Designing a nanobody against a YlbF family regulator

The binder covers a helical surface of a YlbF family regulator from Bacillota, where hydrophobic side chains lie among glutamines and charged residues. Every structure here is computed, and every effect on binding comes from calculation rather than experiment.

Target sequence: MNAYDKGTELARALKESDEFKALGKARRELDTDAGARDMVKDFLRKQMEMQIEVMSGKADVKAKQDSLQKLGELLSLNARARDYISAYFRFQQVMQDIYKMIGDAVGEGMDPFAEK

Starting nanobody: DVQLVESGGGLVNPGGSLRLSCAASGRTISDDDMGWFRQAPGKEREFVVAIDWRGKTYDAVSLEGRFTISRDNAKNTVYLQINSLRPEDTAVYYCASIEILGRIGGHFLYFIDYWGQGTLVTVSS

This is the structural model for those sequences.
Amino acid sequence: MNAYDKGTELARALKESDEFKALGKARRELDTDAGARDMVKDFLRKQMEMQIEVMSGKADVKAKQDSLQKLGELLSLNARARDYISAYFRFQQVMQDIYKMIGDAVGEGMDPFAEK
Amino acid sequence: DVQLVESGGGLVNPGGSLRLSCAASGRTISDDDMGWFRQAPGKEREFVVAIDWRGKTYDAVSLEGRFTISRDNAKNTVYLQINSLRPEDTAVYYCASIEILGRIGGHFLYFIDYWGQGTLVTVSS
């Protein structure tokens, strides 16, 4: 069985996972509440901006982390917004775990700076 | 009602160690993420360490690994082991039931569900 067949099996497993189903359910409920959806969009945009700054090694991320944590506390007062954010990050963790598994398996060959 | 009750605080000498306990009632915490926070006099409450429901731990980088969280689900209890105590560790220590969202760089993002009542740790100067 080749890598493409296994990739198809992986994609199917992800779509059938409890984490992905929870995200889908939370998205459908979020779509019924424009205010909650706006809060989620704002939170995720700011989280993404902070992630980029961390990766670039720039800026005082402590202040941005504190601001984002405070925004999250306000967001969590809306059940639909909270449920979506929780499901979103849980599924992102699943994807990161899988990326790490793949990267660990093939990383030595892909890094010309590695010393065996 | 959900209650988190911390214990084990007290007066300790610098360089010493202390183990705090957080007993939960009204809720089984085996499916929860749990955290420890502290609030020094005149300061805002700050994150110390957390453990997720799978047992993975998350700690504040600035605390240099001196703080270790563990849990005993059979006793519905979490613990905080504090080593190499310093006067700046003087604070009220709180446990909390939380939901861990993730880590971005050296920073940790979470929701808080329930706070404990707090226990005072005083490190003599």

Numbering runs sequentially along each chain, not by an antibody scheme. Mutations are always in the binder, and each trial is compared with the template, the best design so far.

1. Problem: In the binder's CDR3 loop, His107 touches target Lys62 and Gln65, while Ile112 grazes target Arg82. What follows from His107 to Gln and Ile112 to Val? Solution: Predicted affinity holds about level, and the template stays. Gln107 keeps only the Gln65 contact and Val112 still grazes Arg82, so the Lys62 contact seems dispensable.

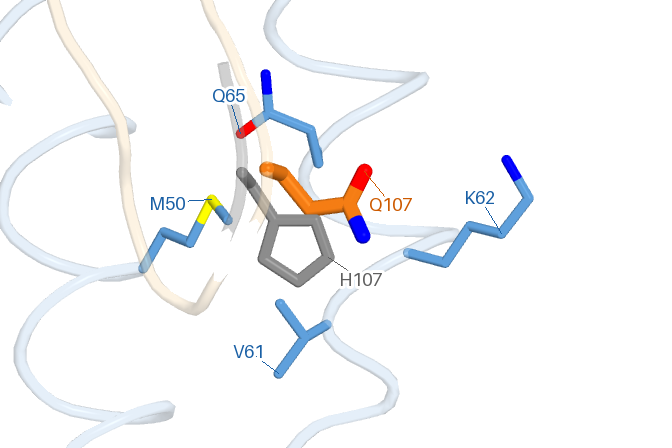
His107 to Gln near target Met50, Val61, Lys62 and Gln65, with the old side chain gray, the new one orange and target residues blue. The close-ups each come from a single predicted structure, whose polar contacts are dashed; only those that persist from model to model count as bonds in the text.

2. Problem: Arg54 in CDR2 brushes target Gln93 and Asp97; Glu99 in CDR3 forms a salt bridge with target Arg82 and a hydrogen bond with Ser86. What about Arg54 to Thr and Glu99 to His? Solution: Predicted binding hardly changes, leaving the template in place. Thr54 has no lasting contact, and His99 keeps the Ser86 bond without the salt bridge. A new backbone hydrogen bond between binder Asp31 and target Arg90 may compensate.

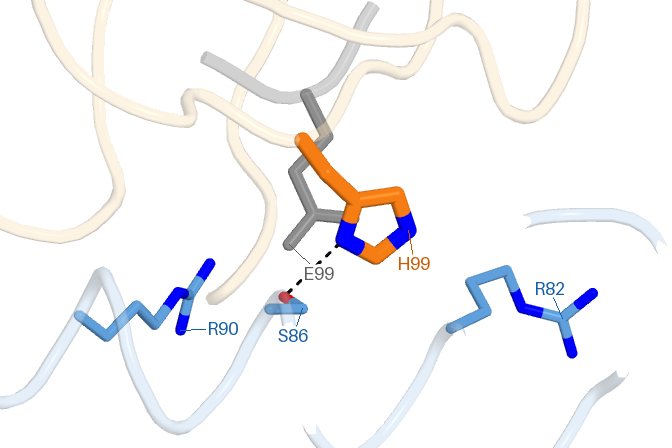
Glu99 to His beside target Arg82, Ser86 and Arg90.

3. Problem: Trp53 in CDR2 skims target Arg90, and Phe111 in CDR3 nestles against target Gly72, Leu75, Ser76, Arg82 and Ile85. How do Trp53 to Asp and Phe111 to Ile fare? Solution: Predicted affinity falls, and the pair is dropped. The binder's placement is uncertain. Isoleucine may fill less of the site than a flat ring, though Asp53 could also contribute.

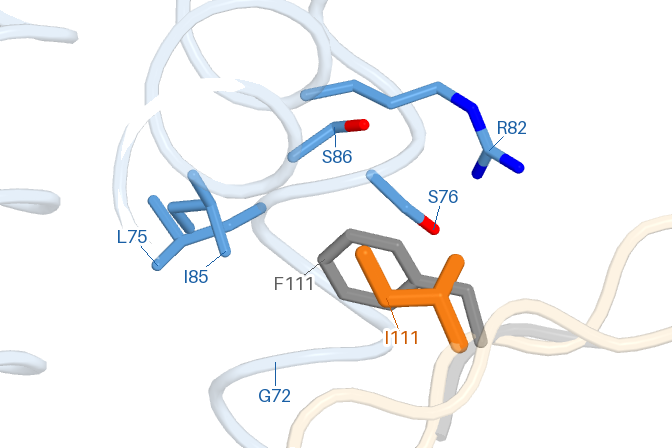
Phe111 to Ile among target Gly72, Leu75, Ser76, Arg82 and Ile85.

4. Problem: In CDR3, Leu109 rests on target Leu68 and Gln69; Tyr110 lies against Gln69 and hydrogen-bonds to it through the backbone. What do Leu109 to Arg and Tyr110 to Asp do? Solution: They bring a large predicted loss and are discarded. No reliable pose emerges, but charges are plausibly costly where uncharged side chains cover the helix.

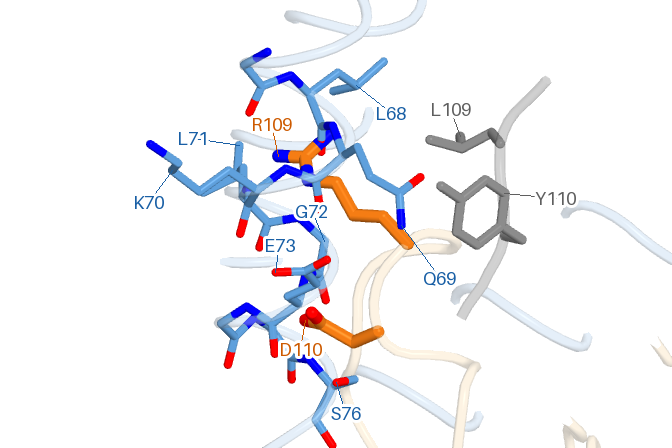
Leu109 to Arg and Tyr110 to Asp, overlaid on the template's pose near target Leu68 and Gln69.

5. Problem: Leu101 in CDR3 meets target Ile85 and Phe89, and Tyr110 meets target Gln69. What happens with Leu101 to Glu and Tyr110 to Leu? Solution: The pair is predicted to weaken binding sharply and is not kept. The model cannot place the binder with confidence. A carboxylate probably suits those hydrophobic neighbors poorly, and leucine may not replace the tyrosine ring.

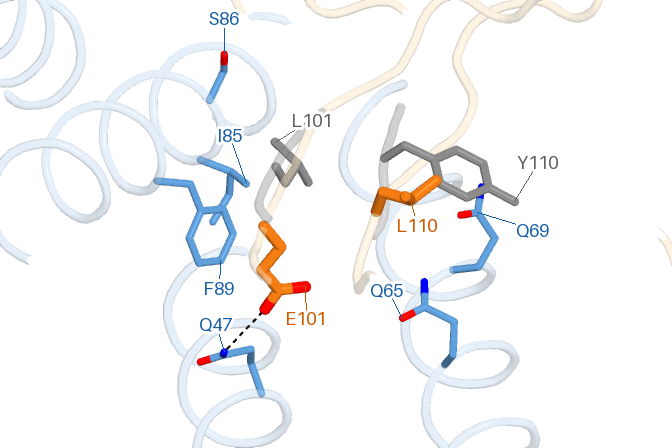
Leu101 to Glu and Tyr110 to Leu, with target Gln69, Ile85 and Phe89.

6. Problem: Take again Trp53, at the edge of target Arg90, and Phe111, seated between target Gly72 and Ile85. What of Trp53 to Phe with Phe111 to Asp? Solution: Predicted affinity falls steeply, so the template stands. With the pose unresolved, the likelier culprit is Asp111, which trades a broad nonpolar ring for a small charge.

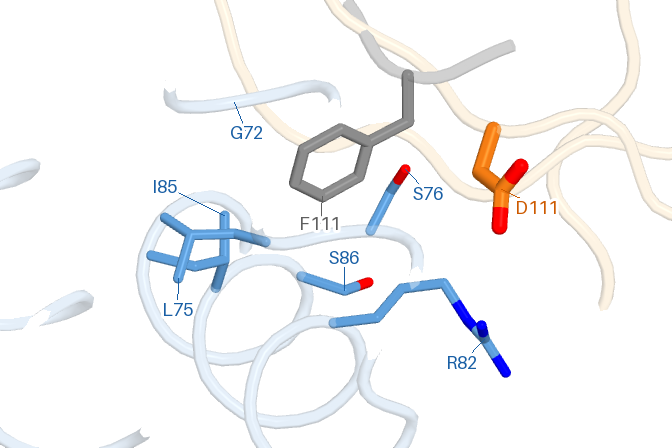
Phe111 to Asp among target Gly72, Leu75, Arg82 and Ile85.

7. Problem: Leu101 covers target Ile85 and Phe89, while Tyr110 covers target Gln69. How does Leu101 to Gly with Tyr110 to Glu compare? Solution: It is predicted to impair binding and is set aside. There is no dependable pose to inspect, but both mutations remove nonpolar surface, and either could be responsible.

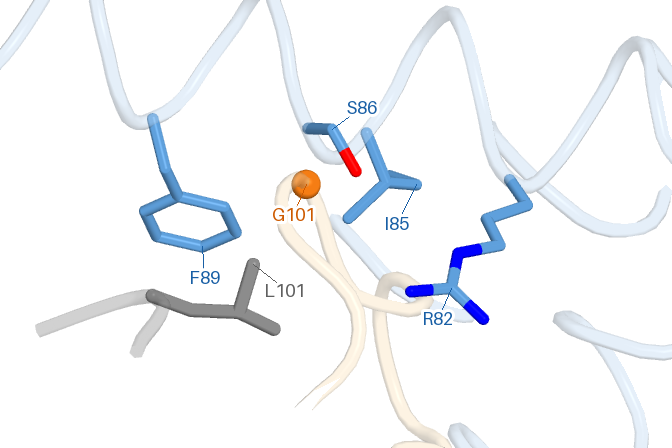
Leu101 to Gly, overlaid on the template's pose near target Ile85 and Phe89.

8. Problem: Phe108 in CDR3 and Tyr110 make backbone hydrogen bonds with target Gln65 and Gln69, respectively. What comes of Phe108 to Leu and Tyr110 to Asp? Solution: The predicted loss is large, the placement doubtful, and the template unchanged. Backbone bonds need no particular side chain, so the rings may supply packing or hold the loop in shape.

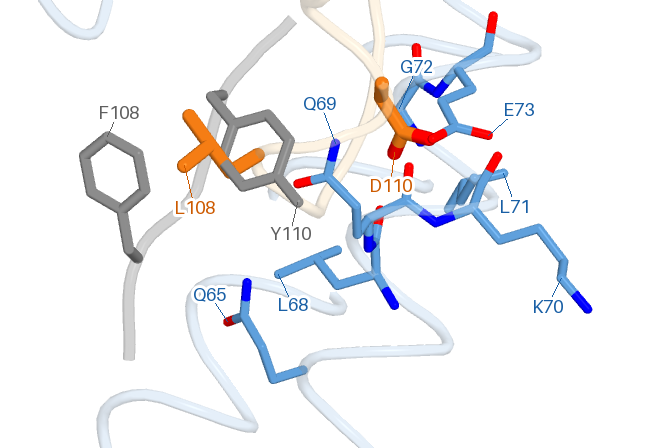
Phe108 to Leu and Tyr110 to Asp, overlaid on the template's pose near target Gln65 and Gln69.

9. Problem: Phe111 leans on target Arg82 and its neighbors, and Asp113 in CDR3 forms a salt bridge with that arginine. What about Phe111 to Asp and Asp113 to Glu? Solution: Predicted affinity drops far, and neither is kept. No convincing pose appears. Glu113 preserves the charge, so suspicion again falls on losing the ring, even with an arginine nearby to pair with Asp111.

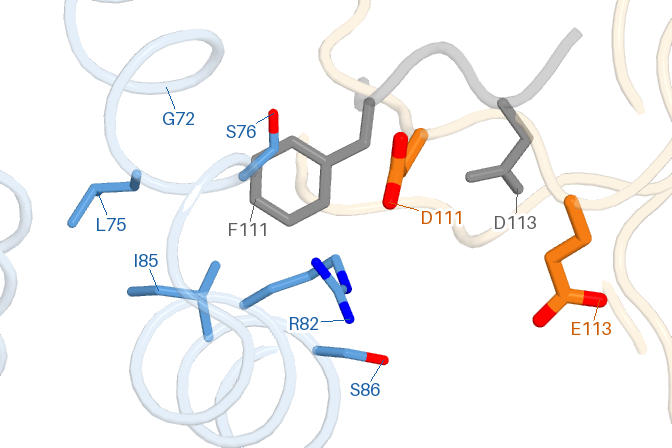
Phe111 to Asp and Asp113 to Glu near target Arg82 and Ile85.

10. Problem: Leu109 and Tyr110 together cover target Leu68 and Gln69. What is the effect of Leu109 to Gly and Tyr110 to Arg? Solution: They are predicted to impair binding severely and are dropped, with the pose uncertain. Position 110 has now had acidic, basic and aliphatic replacements, suggesting a preference for the ring, although each came with another mutation.

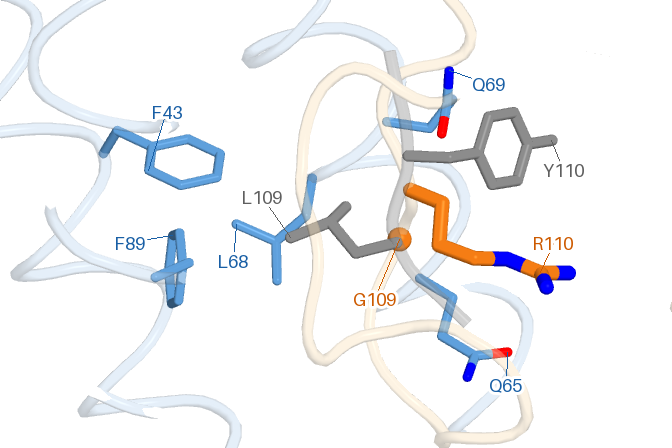
Leu109 to Gly and Tyr110 to Arg near target Phe43, Leu68 and Gln69.

11. Problem: In CDR3, Arg103 has no stable partner, Ile104 touches target Gln47, Met50 and Gln51, and Gly105 grazes target Val54. What do Arg103 to Leu, Ile104 to Pro and Gly105 to Arg do? Solution: Predicted affinity rises, and this becomes the template. Leu103 reaches target Gln47 and Phe89, Pro104 retains Gln51, and Arg105 lies against Val54, while Leu101 leaves target Ile85 and His107 leaves target Lys62. New hydrophobic contact and a stiffer loop may help, but the credit is shared.

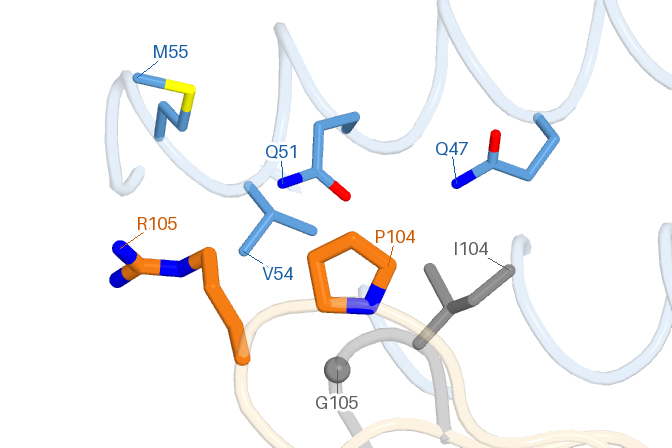
Ile104 to Pro and Gly105 to Arg near target Gln47, Gln51 and Val54, with the old binder overlaid on the new pose.

12. Problem: Glu99 still binds target Arg82 and Ser86 in the model, and Phe111 contacts target Gly72, Ser76, Arg82 and Ile85. How do Glu99 to Asp and Phe111 to Gln fare? Solution: The result is a predicted loss, and the template stays. Asp99 keeps Ser86 but loses the salt bridge. Gln111 hydrogen-bonds to the Arg82 backbone and touches Ile85, yet leaves Gly72 and Ser76. Binder Leu103 and Leu109 also part from target Phe89 and Phe43, respectively. New contacts elsewhere apparently cannot repay the lost packing.

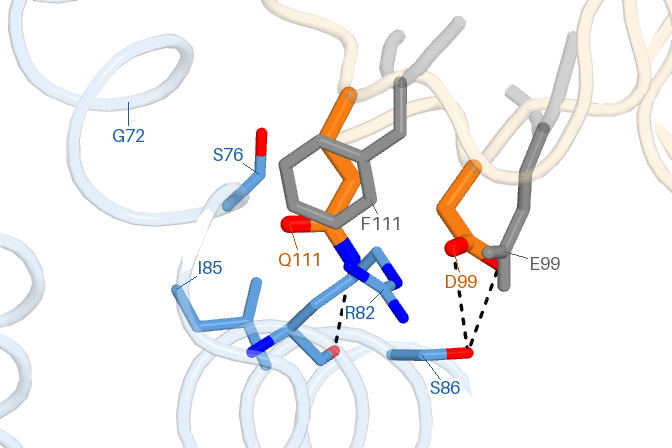
Phe111 to Gln and Glu99 to Asp near target Gly72, Ser76, Arg82 and Ser86.

13. Problem: His107 now touches target Met50 and hydrogen-bonds to Gln65; Leu109 contacts target Phe43, Leu68 and Gln69. What follows from His107 to Gly and Leu109 to Ile? Solution: The pair is predicted to strengthen binding and is carried forward. Gly107 only brushes Gln65, and Ile109 keeps Phe43 and Leu68. Binder Glu99 gains a salt bridge with target Arg90, Leu101 meets target Ile85 and Arg90, and Pro104 leaves target Gln51. The benefit may come from the loop settling differently.

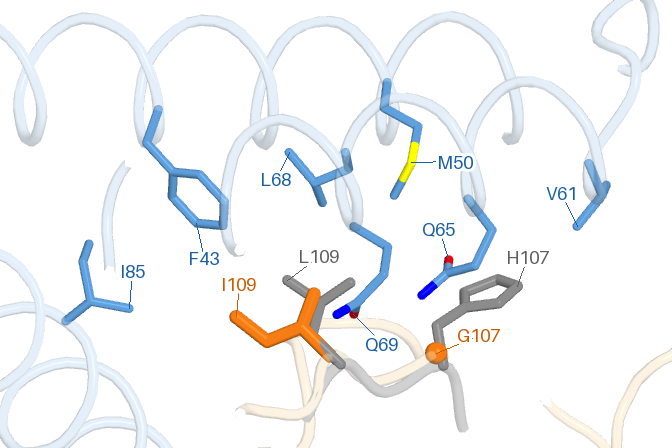
Leu109 to Ile and His107 to Gly near target Phe43, Met50, Gln65 and Leu68.

14. Problem: Glu99 engages target Arg82, Ser86 and Arg90, while Phe108 and Tyr110 bond through their backbones to target Gln65 and Gln69. What of Glu99 to Asn, Phe108 to Tyr and Tyr110 to Ser? Solution: A large predicted loss leaves the template unchanged. The pose is unreliable; removing the charge at 99, the ring at 110, or both could explain the result.

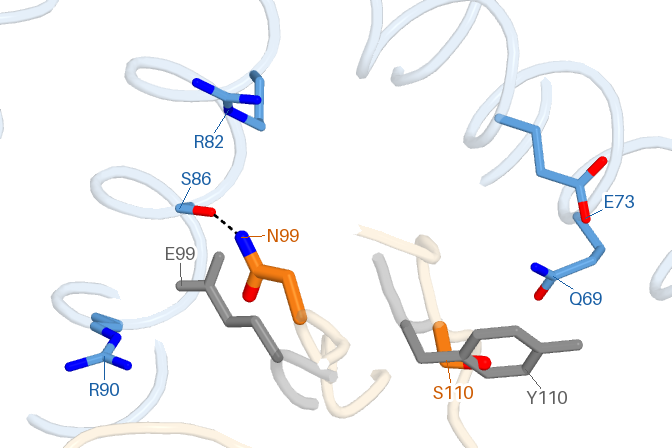
Glu99 to Asn and Tyr110 to Ser, with target Gln69, Arg82, Ser86 and Arg90.

15. Problem: Leu101 touches target Ile85, Ser86 and Arg90; Ile109 touches target Phe43 and Leu68; Phe111 sits by target Gly72. What about Leu101 to Phe, Ile109 to Met and Phe111 to Pro? Solution: Predicted affinity falls heavily, with no trustworthy placement, and all are dropped. The replacements are nonpolar, so shape probably matters too: proline, for instance, removes the aromatic ring and constrains the backbone.

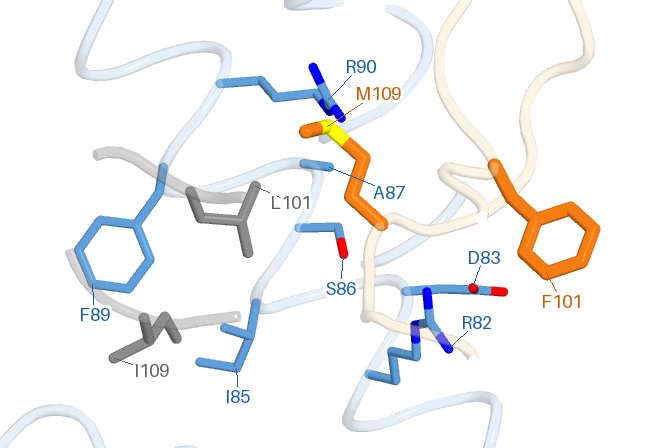
Ile109 to Met and Leu101 to Phe, overlaid on the template's pose, with target Ile85, Phe89 and Arg90.

16. Problem: Pro104 now rests against target Phe89, and Asp113 pairs with target Arg82. What happens with Pro104 to Tyr and Asp113 to Ser? Solution: They are predicted to weaken binding greatly and are discarded. The pose shifts: Tyr104 meets target Met50, Gln51 and Gln65, while Ser113 has no lasting partner. Binder Glu99 loses target Ser86 and Arg90, and framework Glu44 loses its salt bridge with target Lys70. Fresh polar contacts, including binder Asp33 with target Arg90, seem insufficient compensation.

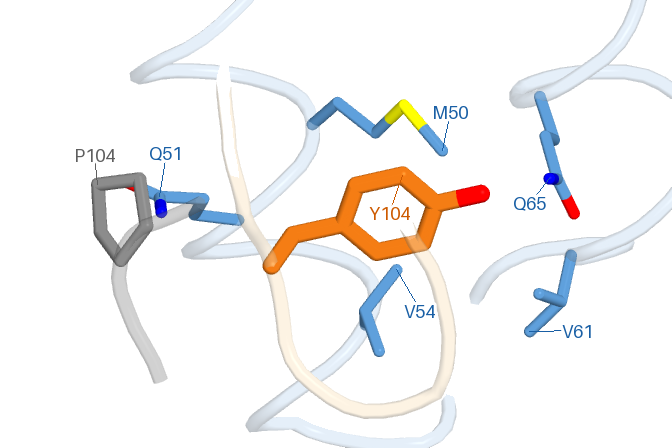
Pro104 to Tyr near target Met50, Gln51 and Gln65, with the old binder overlaid on the new pose.

17. Problem: Trp53 now lacks a steady partner, and Gly102 in CDR3 skims target Phe89. What do Trp53 to Ser and Gly102 to Asn do? Solution: They bring a predicted gain and are kept. Ser53 makes no lasting contact, and Asn102 only grazes target Phe89 and Gln93, so the contacts do not explain the improvement.

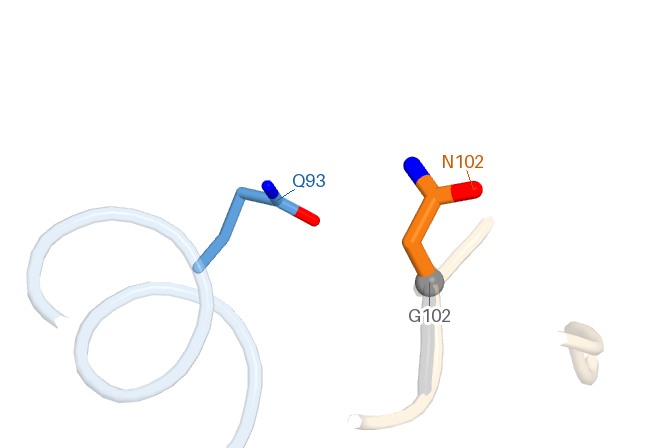
Gly102 to Asn beside target Gln93.

The best design combines the mutations of trials 11, 13 and 17. Its predicted binding is far better than that of the start, and its modelled interface is confident.

Final nanobody: DVQLVESGGGLVNPGGSLRLSCAASGRTISDDDMGWFRQAPGKEREFVVAIDSRGKTYDAVSLEGRFTISRDNAKNTVYLQINSLRPEDTAVYYCASIEILNLPRGGFIYFIDYWGQGTLVTVSS

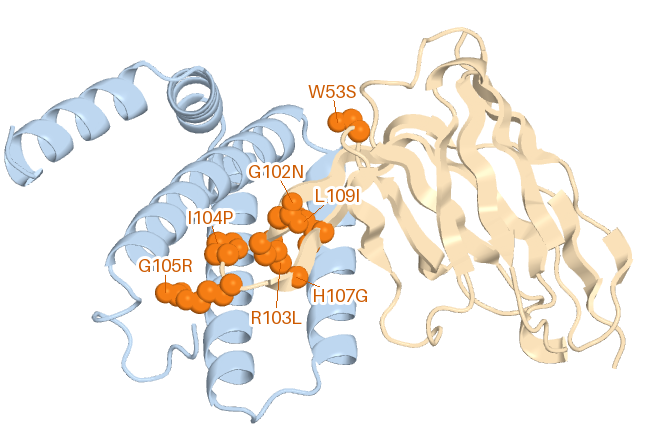
The final complex, with the target pale blue, the binder pale orange and side chains that differ from the start as orange spheres.

What does this target want? The predictions favor a CDR3 that lays nonpolar side chains across its helices: Leu101 on target Ile85, Leu103 and Pro104 on target Phe89, and Ile109 on target Phe43 and Leu68. They favor aromatic rings at binder Tyr110, against target Gln69, and Phe111, among target Gly72, Ser76, Arg82 and Ile85, with backbone hydrogen bonds from binder 108 and 110 to target Gln65 and Gln69. Acidic side chains complete the interface: Asp113 pairs with target Arg82, Glu99 with Arg82 and Arg90, and framework Glu44 with Lys70, although the starting design tolerates histidine at 99. Binder positions 53 and 107 can be small. The predictions argue against charge or glycine at 101 and 109, and against replacing the rings at 110 and 111, with the caution that no mutation is tested alone.